Target, a DUF6378 domain-containing protein: MNINETLSEREKTHGDFYQGAIIFDSLMEIVKNHEENLNVSHRYALTMIMGKITRILEGNAFEPDHWRDIAGYATLGGRLNVTERKDETI

Starting minibinder: SAEEIEELKRYIFLKLLLYDPPDYSDEDVQEAEDAANVVVYMYVTGDEDYDALLDALEDVYEKAEKVDPDFADEVADLYDELEDLVDEYEAEN

Predicted complex (target, then binder):
Amino acid sequence: MNINETLSEREKTHGDFYQGAIIFDSLMEIVKNHEENLNVSHRYALTMIMGKITRILEGNAFEPDHWRDIAGYATLGGRLNVTERKDETI
Amino acid sequence: SAEEIEELKRYIFLKLLLYDPPDYSDEDVQEAEDAANVVVYMYVTGDEDYDALLDALEDVYEKAEKVDPDFADEVADLYDELEDLVDEYEAEN
Repeated sequence: MNINETLSEREKTHGDFYQGAIIFDSLMEIVKNHEENLNVSHRYALTMIMGKITRILEGNAFEPDHWRDIAGYATLGGRLNVTERKDETI
Repeated sequence: SAEEIEELKRYIFLKLLLYDPPDYSDEDVQEAEDAANVVVYMYVTGDEDYDALLDALEDVYEKAEKVDPDFADEVADLYDELEDLVDEYEAEN
């Protein structure tokens, strides 16, 4: 069994979970393609950010907690409280 | 099998990550989310300690029961499924 089949088997609904899982997987596909540039802190922060973006896209855009959480995880991922930051070129 | 366990771990991860609780201002909801985030972190880091994962899920259940009993029942079902798969895997190895 693979990861996509789990979604098919367990949640054959048109509810928020199934749609959210599809949205989240689509967002994370790009992240997975560039994982060689990321450490575990980056991956965790981006995972949480994409989860909150998924909830926003599903209709919760006016929930302040999602936006506050994105800022928090961006602070974590960017190490903004104690970070020496190098210029990055992409 | 190890493949079935990984598939269930991913499902649990998505379920917890995408959970939309009833009242974000409730401290009991925050406790449930904090417990769920432990499980999410274990998945992202590739933690394979199944006893620790089962313990983390039990904590999610206990916290969620206070604020969303239907979701807590879902977590309990996932706990039971994971425990069964882990028991079967350990019996084979």

Every structure and effect described here came from computational prediction, not from measurement.

## Design 1: Tyr11 to Glu

In the binder's first helix, Tyr11, which packed against target Thr6 and Phe17 and hydrogen-bonded to target Glu11, became Glu. The design ranked lower than the starting sequence, which remained the template for further substitutions. Glutamate made no lasting contact, suggesting that the ring's packing mattered.

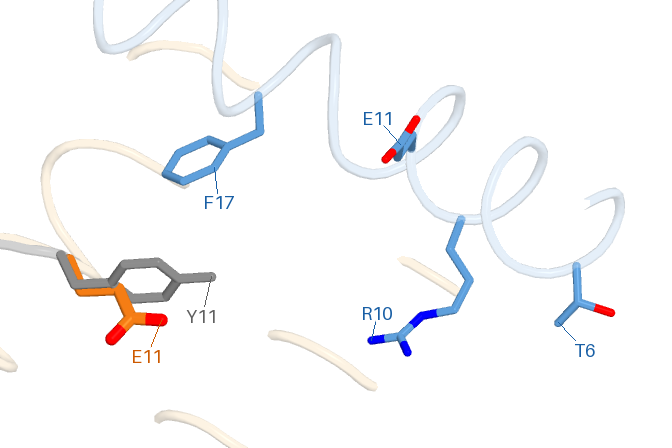
Tyr11 (gray) to Glu (orange), with target Thr6, Arg10, Glu11 and Phe17 in blue. Here and below, any dashes link polar atoms that lie close in one sampled model; the text follows the consensus of the predictions, so the two can differ.

## Design 2: Asn37 to Asp

Binder Asn37, in helix 2, only grazed target Tyr44, Met48 and Tyr73. Substituting Asp left predicted binding essentially unchanged, and the template stayed. Aspartate hydrogen-bonded to Tyr73, apparently for little net gain.

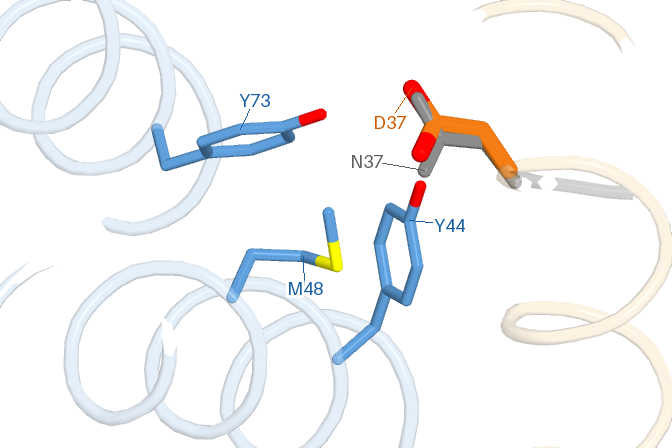
Asn37 to Asp beside target Tyr44, Met48 and Tyr73.

## Design 3: Leu18 to Lys, Glu81 to Val

Binder Leu18 (helix 1) lay against target Gly20, Ala21 and Thr54, while Glu81 (helix 4) formed a salt bridge with target Arg10. Together, the substitutions were predicted to diminish binding greatly. The binder could no longer be placed reliably. Burying a charge and removing a salt bridge could each have contributed.

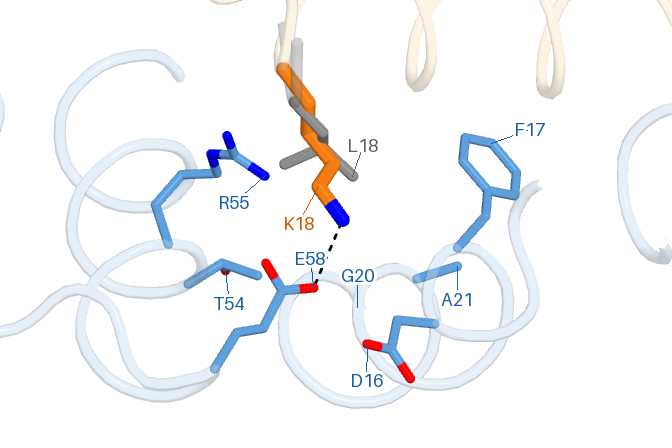
Leu18 to Lys near target Gly20, Ala21 and Thr54.

## Design 4: Gln30 to Tyr

Tyr replaced the binder's Gln30, a helix 2 residue that brushed target Asp65. The ranking hardly moved, and the substitution was not kept. Tyrosine hydrogen-bonded to Asp65, and binder Asp20 gained a salt bridge with target Arg55, but competition from water may have offset both.

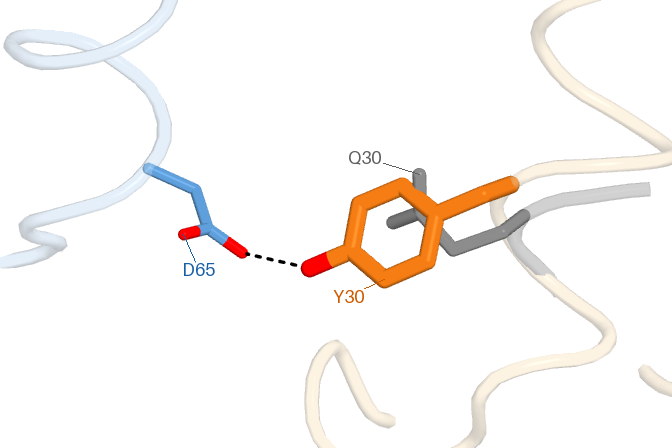
Gln30 to Tyr beside target Asp65.

## Design 5: Tyr11 to Gln, Asn37 to Glu

This design changed both binder Tyr11, which contacted target Thr6, Glu11 and Phe17, and the loosely engaged Asn37. It ranked below the template. Glu37 hydrogen-bonded to target Tyr73, whereas Gln11 only skimmed target Arg10 and Phe17. Lost ring packing was again a plausible cause.

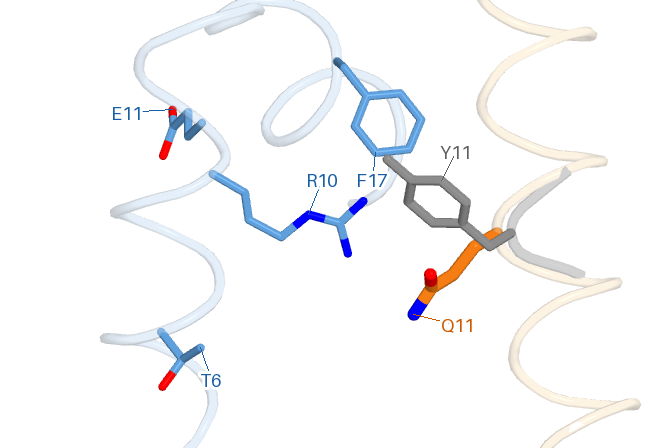
Tyr11 to Gln with target Thr6, Arg10, Glu11 and Phe17.

## Design 6: Tyr24 to Arg

Tyr24, in a binder loop, hydrogen-bonded to target Arg55 and rested on target Glu63, Asp65 and His66. Arg here was predicted to boost binding, and this design became the template. Arginine formed salt bridges with target Asp65 and Asp69. Matching this acidic patch probably outweighed repulsion from nearby target Lys52.

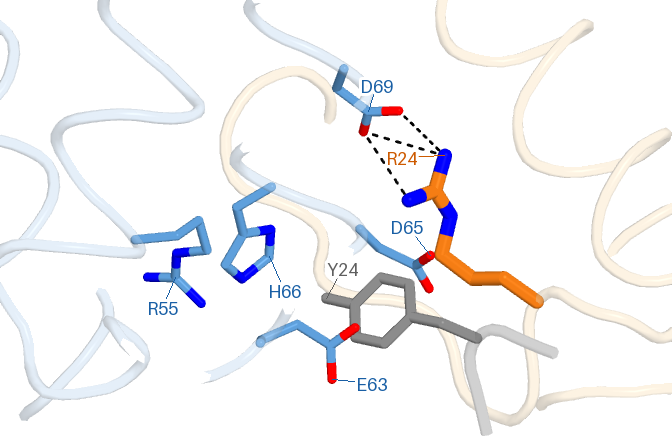
Tyr24 to Arg among target Arg55, Glu63, Asp65, His66 and Asp69.

## Design 7: Thr45 to Ala, Pro69 to Glu

Binder Thr45 (helix 2) packed against target Val40, while Pro69 (helix 4) had no stable target contact. The pair ranked higher and was carried forward. Ala45 only grazed target Val40 and Arg43, and Glu69 found no partner. Elsewhere, binder Arg10 and Tyr11 gained contacts with target Glu11, and binder Val40 with target Tyr44. The helices may have settled better, though neither substitution could be credited alone.

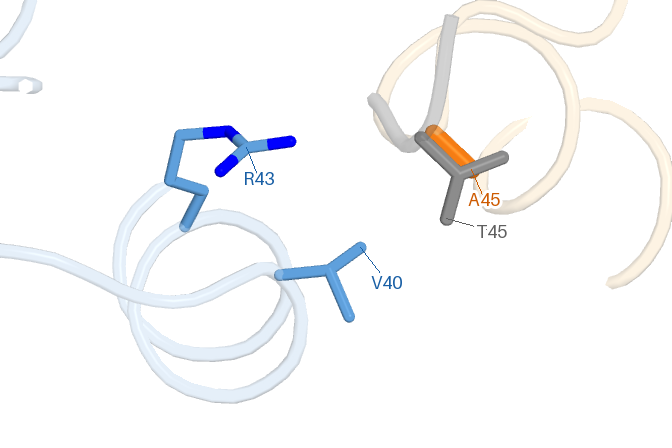
Thr45 to Ala beside target Val40 and Arg43.

## Design 8: Leu18 to Tyr, Tyr41 to Met

In the template, Leu18 packed against target Phe17, Gly20 and Thr54, and Tyr41 (helix 2) against target Val40 and Tyr44. The design ranked far lower. Tyr18 hydrogen-bonded to the target backbone at Gly20 and Ala21 but lost Thr54, and Met41 kept only Tyr44. Crowding at position 18 or thinner packing at 41 could have been responsible.

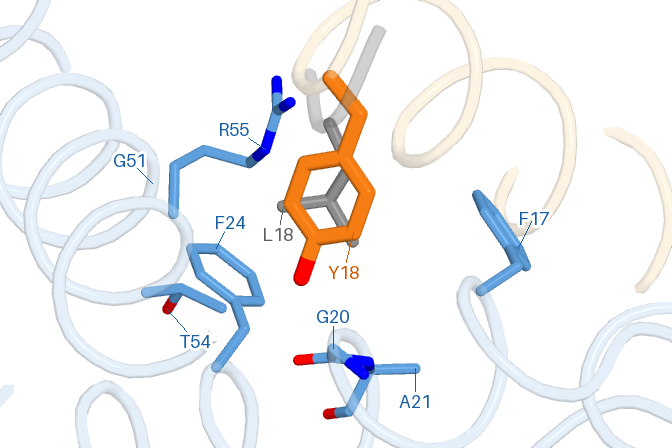
Leu18 to Tyr near target Phe17, Gly20, Ala21, Thr54 and Arg55.

## Design 9: Val44 to Glu

The binder's Val44, in helix 2, nestled against target Arg43, Tyr44 and Thr47, with a backbone hydrogen bond to Arg43. Glu was predicted to diminish binding. It kept that bond and added one to Thr47, but stopped packing against Arg43 and Tyr44, suggesting that nonpolar contact was worth more here.

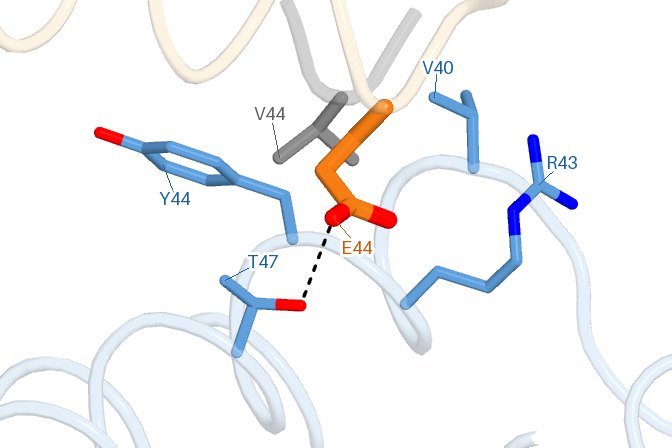
Val44 to Glu with target Val40, Arg43, Tyr44 and Thr47.

## Design 10: Val44 to Gln

The same valine, packed against target Arg43, Tyr44 and Thr47, next became Gln. A much lower ranking followed. Glutamine made only glancing contacts and lost the backbone hydrogen bond. Since it is neutral, length and polarity probably explained both results better than charge did.

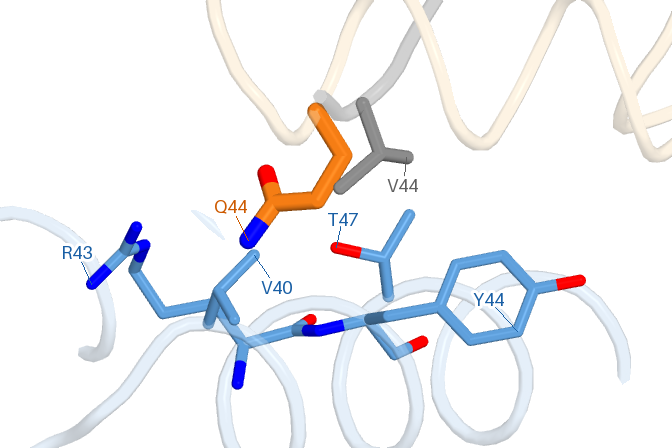
Val44 to Gln with target Val40, Arg43, Tyr44 and Thr47.

## Design 11: Arg24 to Lys, Glu48 to Lys

Two binder loop residues became Lys: Arg24, which bridged target Asp65 and Asp69, and Glu48, which had no regular target partner. The design ranked lower. Lys24 retained a salt bridge only to Asp69, and Lys48 stayed unengaged. Arginine's broad guanidinium group may have spanned both acids better, although position 48 could also have mattered.

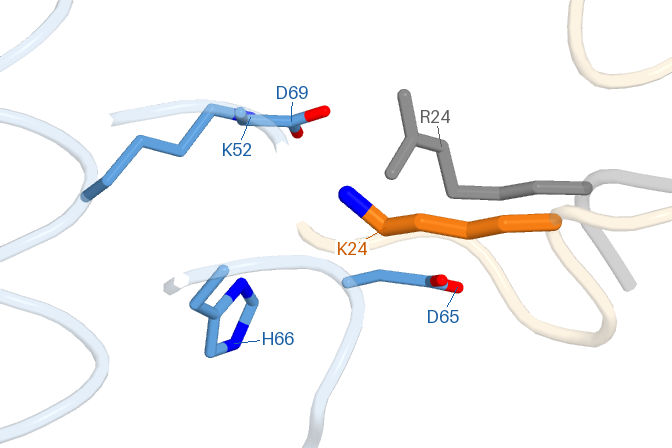
Arg24 to Lys among target Lys52, Asp65, His66 and Asp69.

## Design 12: Glu7 to Leu, Asn37 to Thr

Binder Glu7 (helix 1) brushed target Ile3, and in this template Asn37 hydrogen-bonded to target Tyr73. Diminished binding was predicted for the pair. Leu7 merely skimmed target Asn2 and Ile3, Thr37 lost the hydrogen bond, and the contacts gained in design 7 disappeared. These losses probably outweighed some new packing by binder Tyr11 and Leu18.

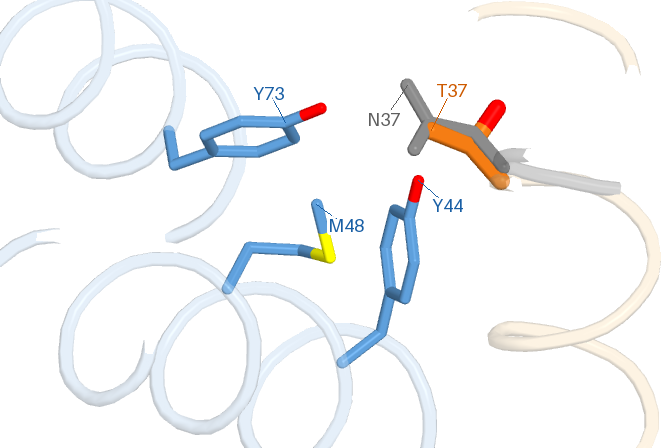
Asn37 to Thr beside target Tyr44, Met48 and Tyr73.

## Design 13: Glu3 to Tyr, Arg10 to Tyr

In binder helix 1, Glu3 had no lasting target contact, while Arg10 formed salt bridges with target Glu11 and Asp25. With Tyr at both positions, the design ranked higher and became the template. Tyr10 hydrogen-bonded to Asp25, and Tyr3 remained unengaged. The contacts did not explain the gain.

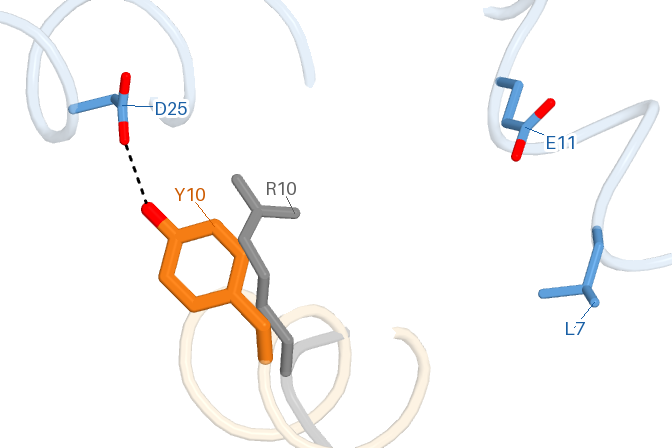
Arg10 to Tyr with target Leu7, Glu11 and Asp25.

## Design 14: Ala76 to Leu

Binder Ala76, in helix 4, lay away from the target. Leu ranked about level with it and was not retained. A few contacts shifted elsewhere, but leucine was also out of the target's reach, which probably explained the indifference.

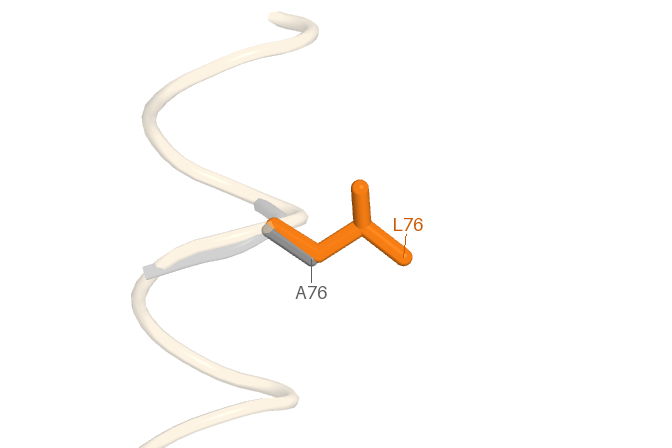
Ala76 to Leu, with no target residue near enough to draw.

## Design 15: Lys15 to Arg, Tyr41 to Trp

Binder Lys15 (helix 1) leaned on target Phe17, and Tyr41 on target Val40 and Tyr44. The substitutions were predicted to diminish binding. Arg15 kept its contact, but Trp41 held only Tyr44. The larger ring may have fitted less well, though its effect was not isolated.

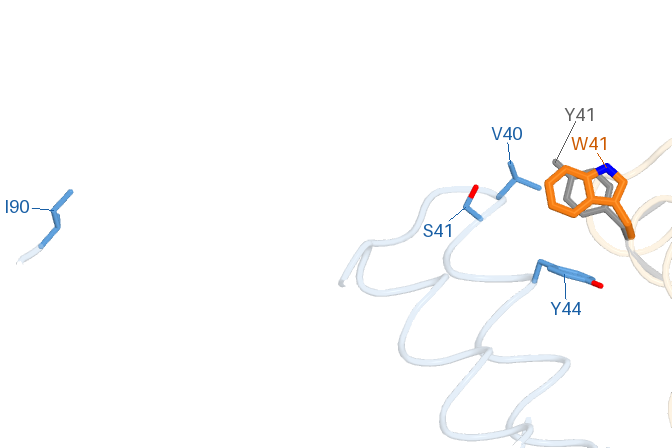
Tyr41 to Trp near target Val40, Ser41, Tyr44 and Ile90.

## Design 16: Leu17 to Gln, Tyr41 to Gln

Binder Leu17 (helix 1) sat among target Phe24, Thr47, Met48 and Gly51, while Tyr41 covered target Val40 and Tyr44. Changing both to Gln sent the ranking far lower. Gln17 packed only against Phe24 and hydrogen-bonded to the Thr47 backbone, and Gln41 lost Val40. Polar amides probably suited these largely nonpolar surfaces poorly.

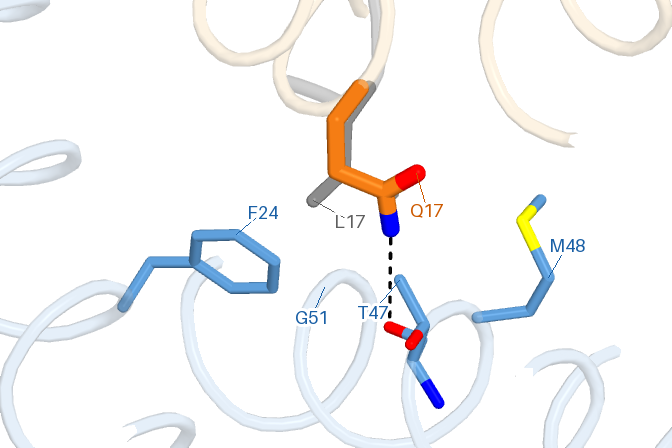
Leu17 to Gln among target Phe24, Thr47, Met48 and Gly51.

## Design 17: Tyr11 to Leu, Asn37 to Asp

The template's Tyr11 packed against target Arg10 and Phe17, and its Asn37 hydrogen-bonded to target Tyr73. This pair of substitutions was predicted to diminish binding sharply. Asp37 kept the bond, but Leu11 touched only Phe17, and binder Val40 lost target Tyr44. Hydrophobicity alone may not have replaced the ring, although Asp37 could have shared the cost.

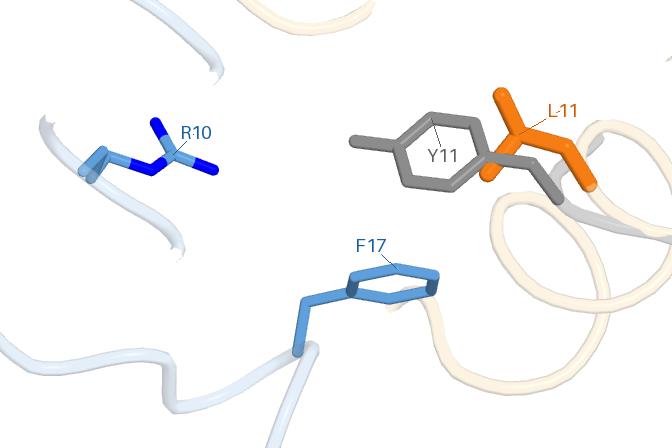
Tyr11 to Leu beside target Arg10 and Phe17.

## Design 18: Asn37 to Asp

Binder Asn37, hydrogen-bonded to target Tyr73, was now changed to Asp alone. The design ranked lower. Aspartate only grazed target Tyr44, Met48 and Tyr73, and binder Val40 again lost its packing. The same substitution had been neutral in design 2, perhaps because asparagine then had no bond to lose.

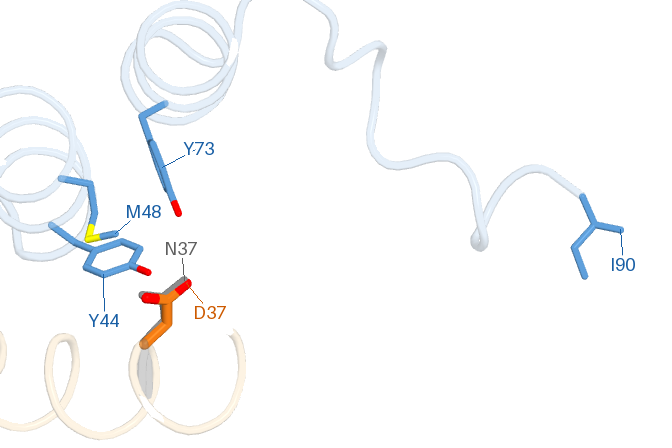
Asn37 to Asp near target Tyr44, Met48, Tyr73 and Ile90.

## What the predictions favored

Design 13 was the best overall and ranked far above the start. It carried Glu3 to Tyr, Arg10 to Tyr, Tyr24 to Arg, Thr45 to Ala and Pro69 to Glu.

Final sequence: SAYEIEELKYYIFLKLLLYDPPDRSDEDVQEAEDAANVVVYMYVAGDEDYDALLDALEDVYEKAEKVDEDFADEVADLYDELEDLVDEYEAEN

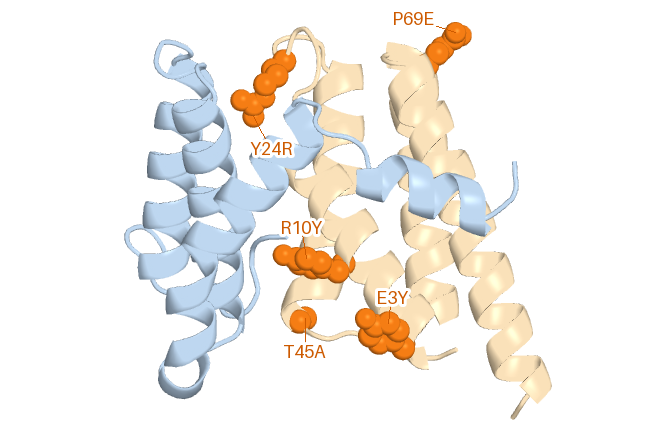
The final complex, with the target pale blue, the binder pale orange and the substituted side chains as orange spheres.

The confidently modelled interface had a nonpolar core. Binder Phe13, Leu14, Leu17 and Leu18 covered the target surface around Phe17, Phe24, Thr47 and Thr54, while binder Val40, Tyr41 and Val44 gathered around target Tyr44. The predictions favored Tyr at binder position 11 and compact Val at 44. They also supported Leu at 17 and 18 and Tyr at 41, though only through paired substitutions.

Around this core, they favored Arg at binder position 24, bridging target Asp65 and Asp69, and Asn at 37, bonding to target Tyr73. Binder Tyr10 and Glu81 added polar links to target Asp25 and Arg10, respectively. On these predictions, a binder should avoid putting polar or charged side chains in the core, losing the ring at position 11, or trading close packing for an extra hydrogen bond.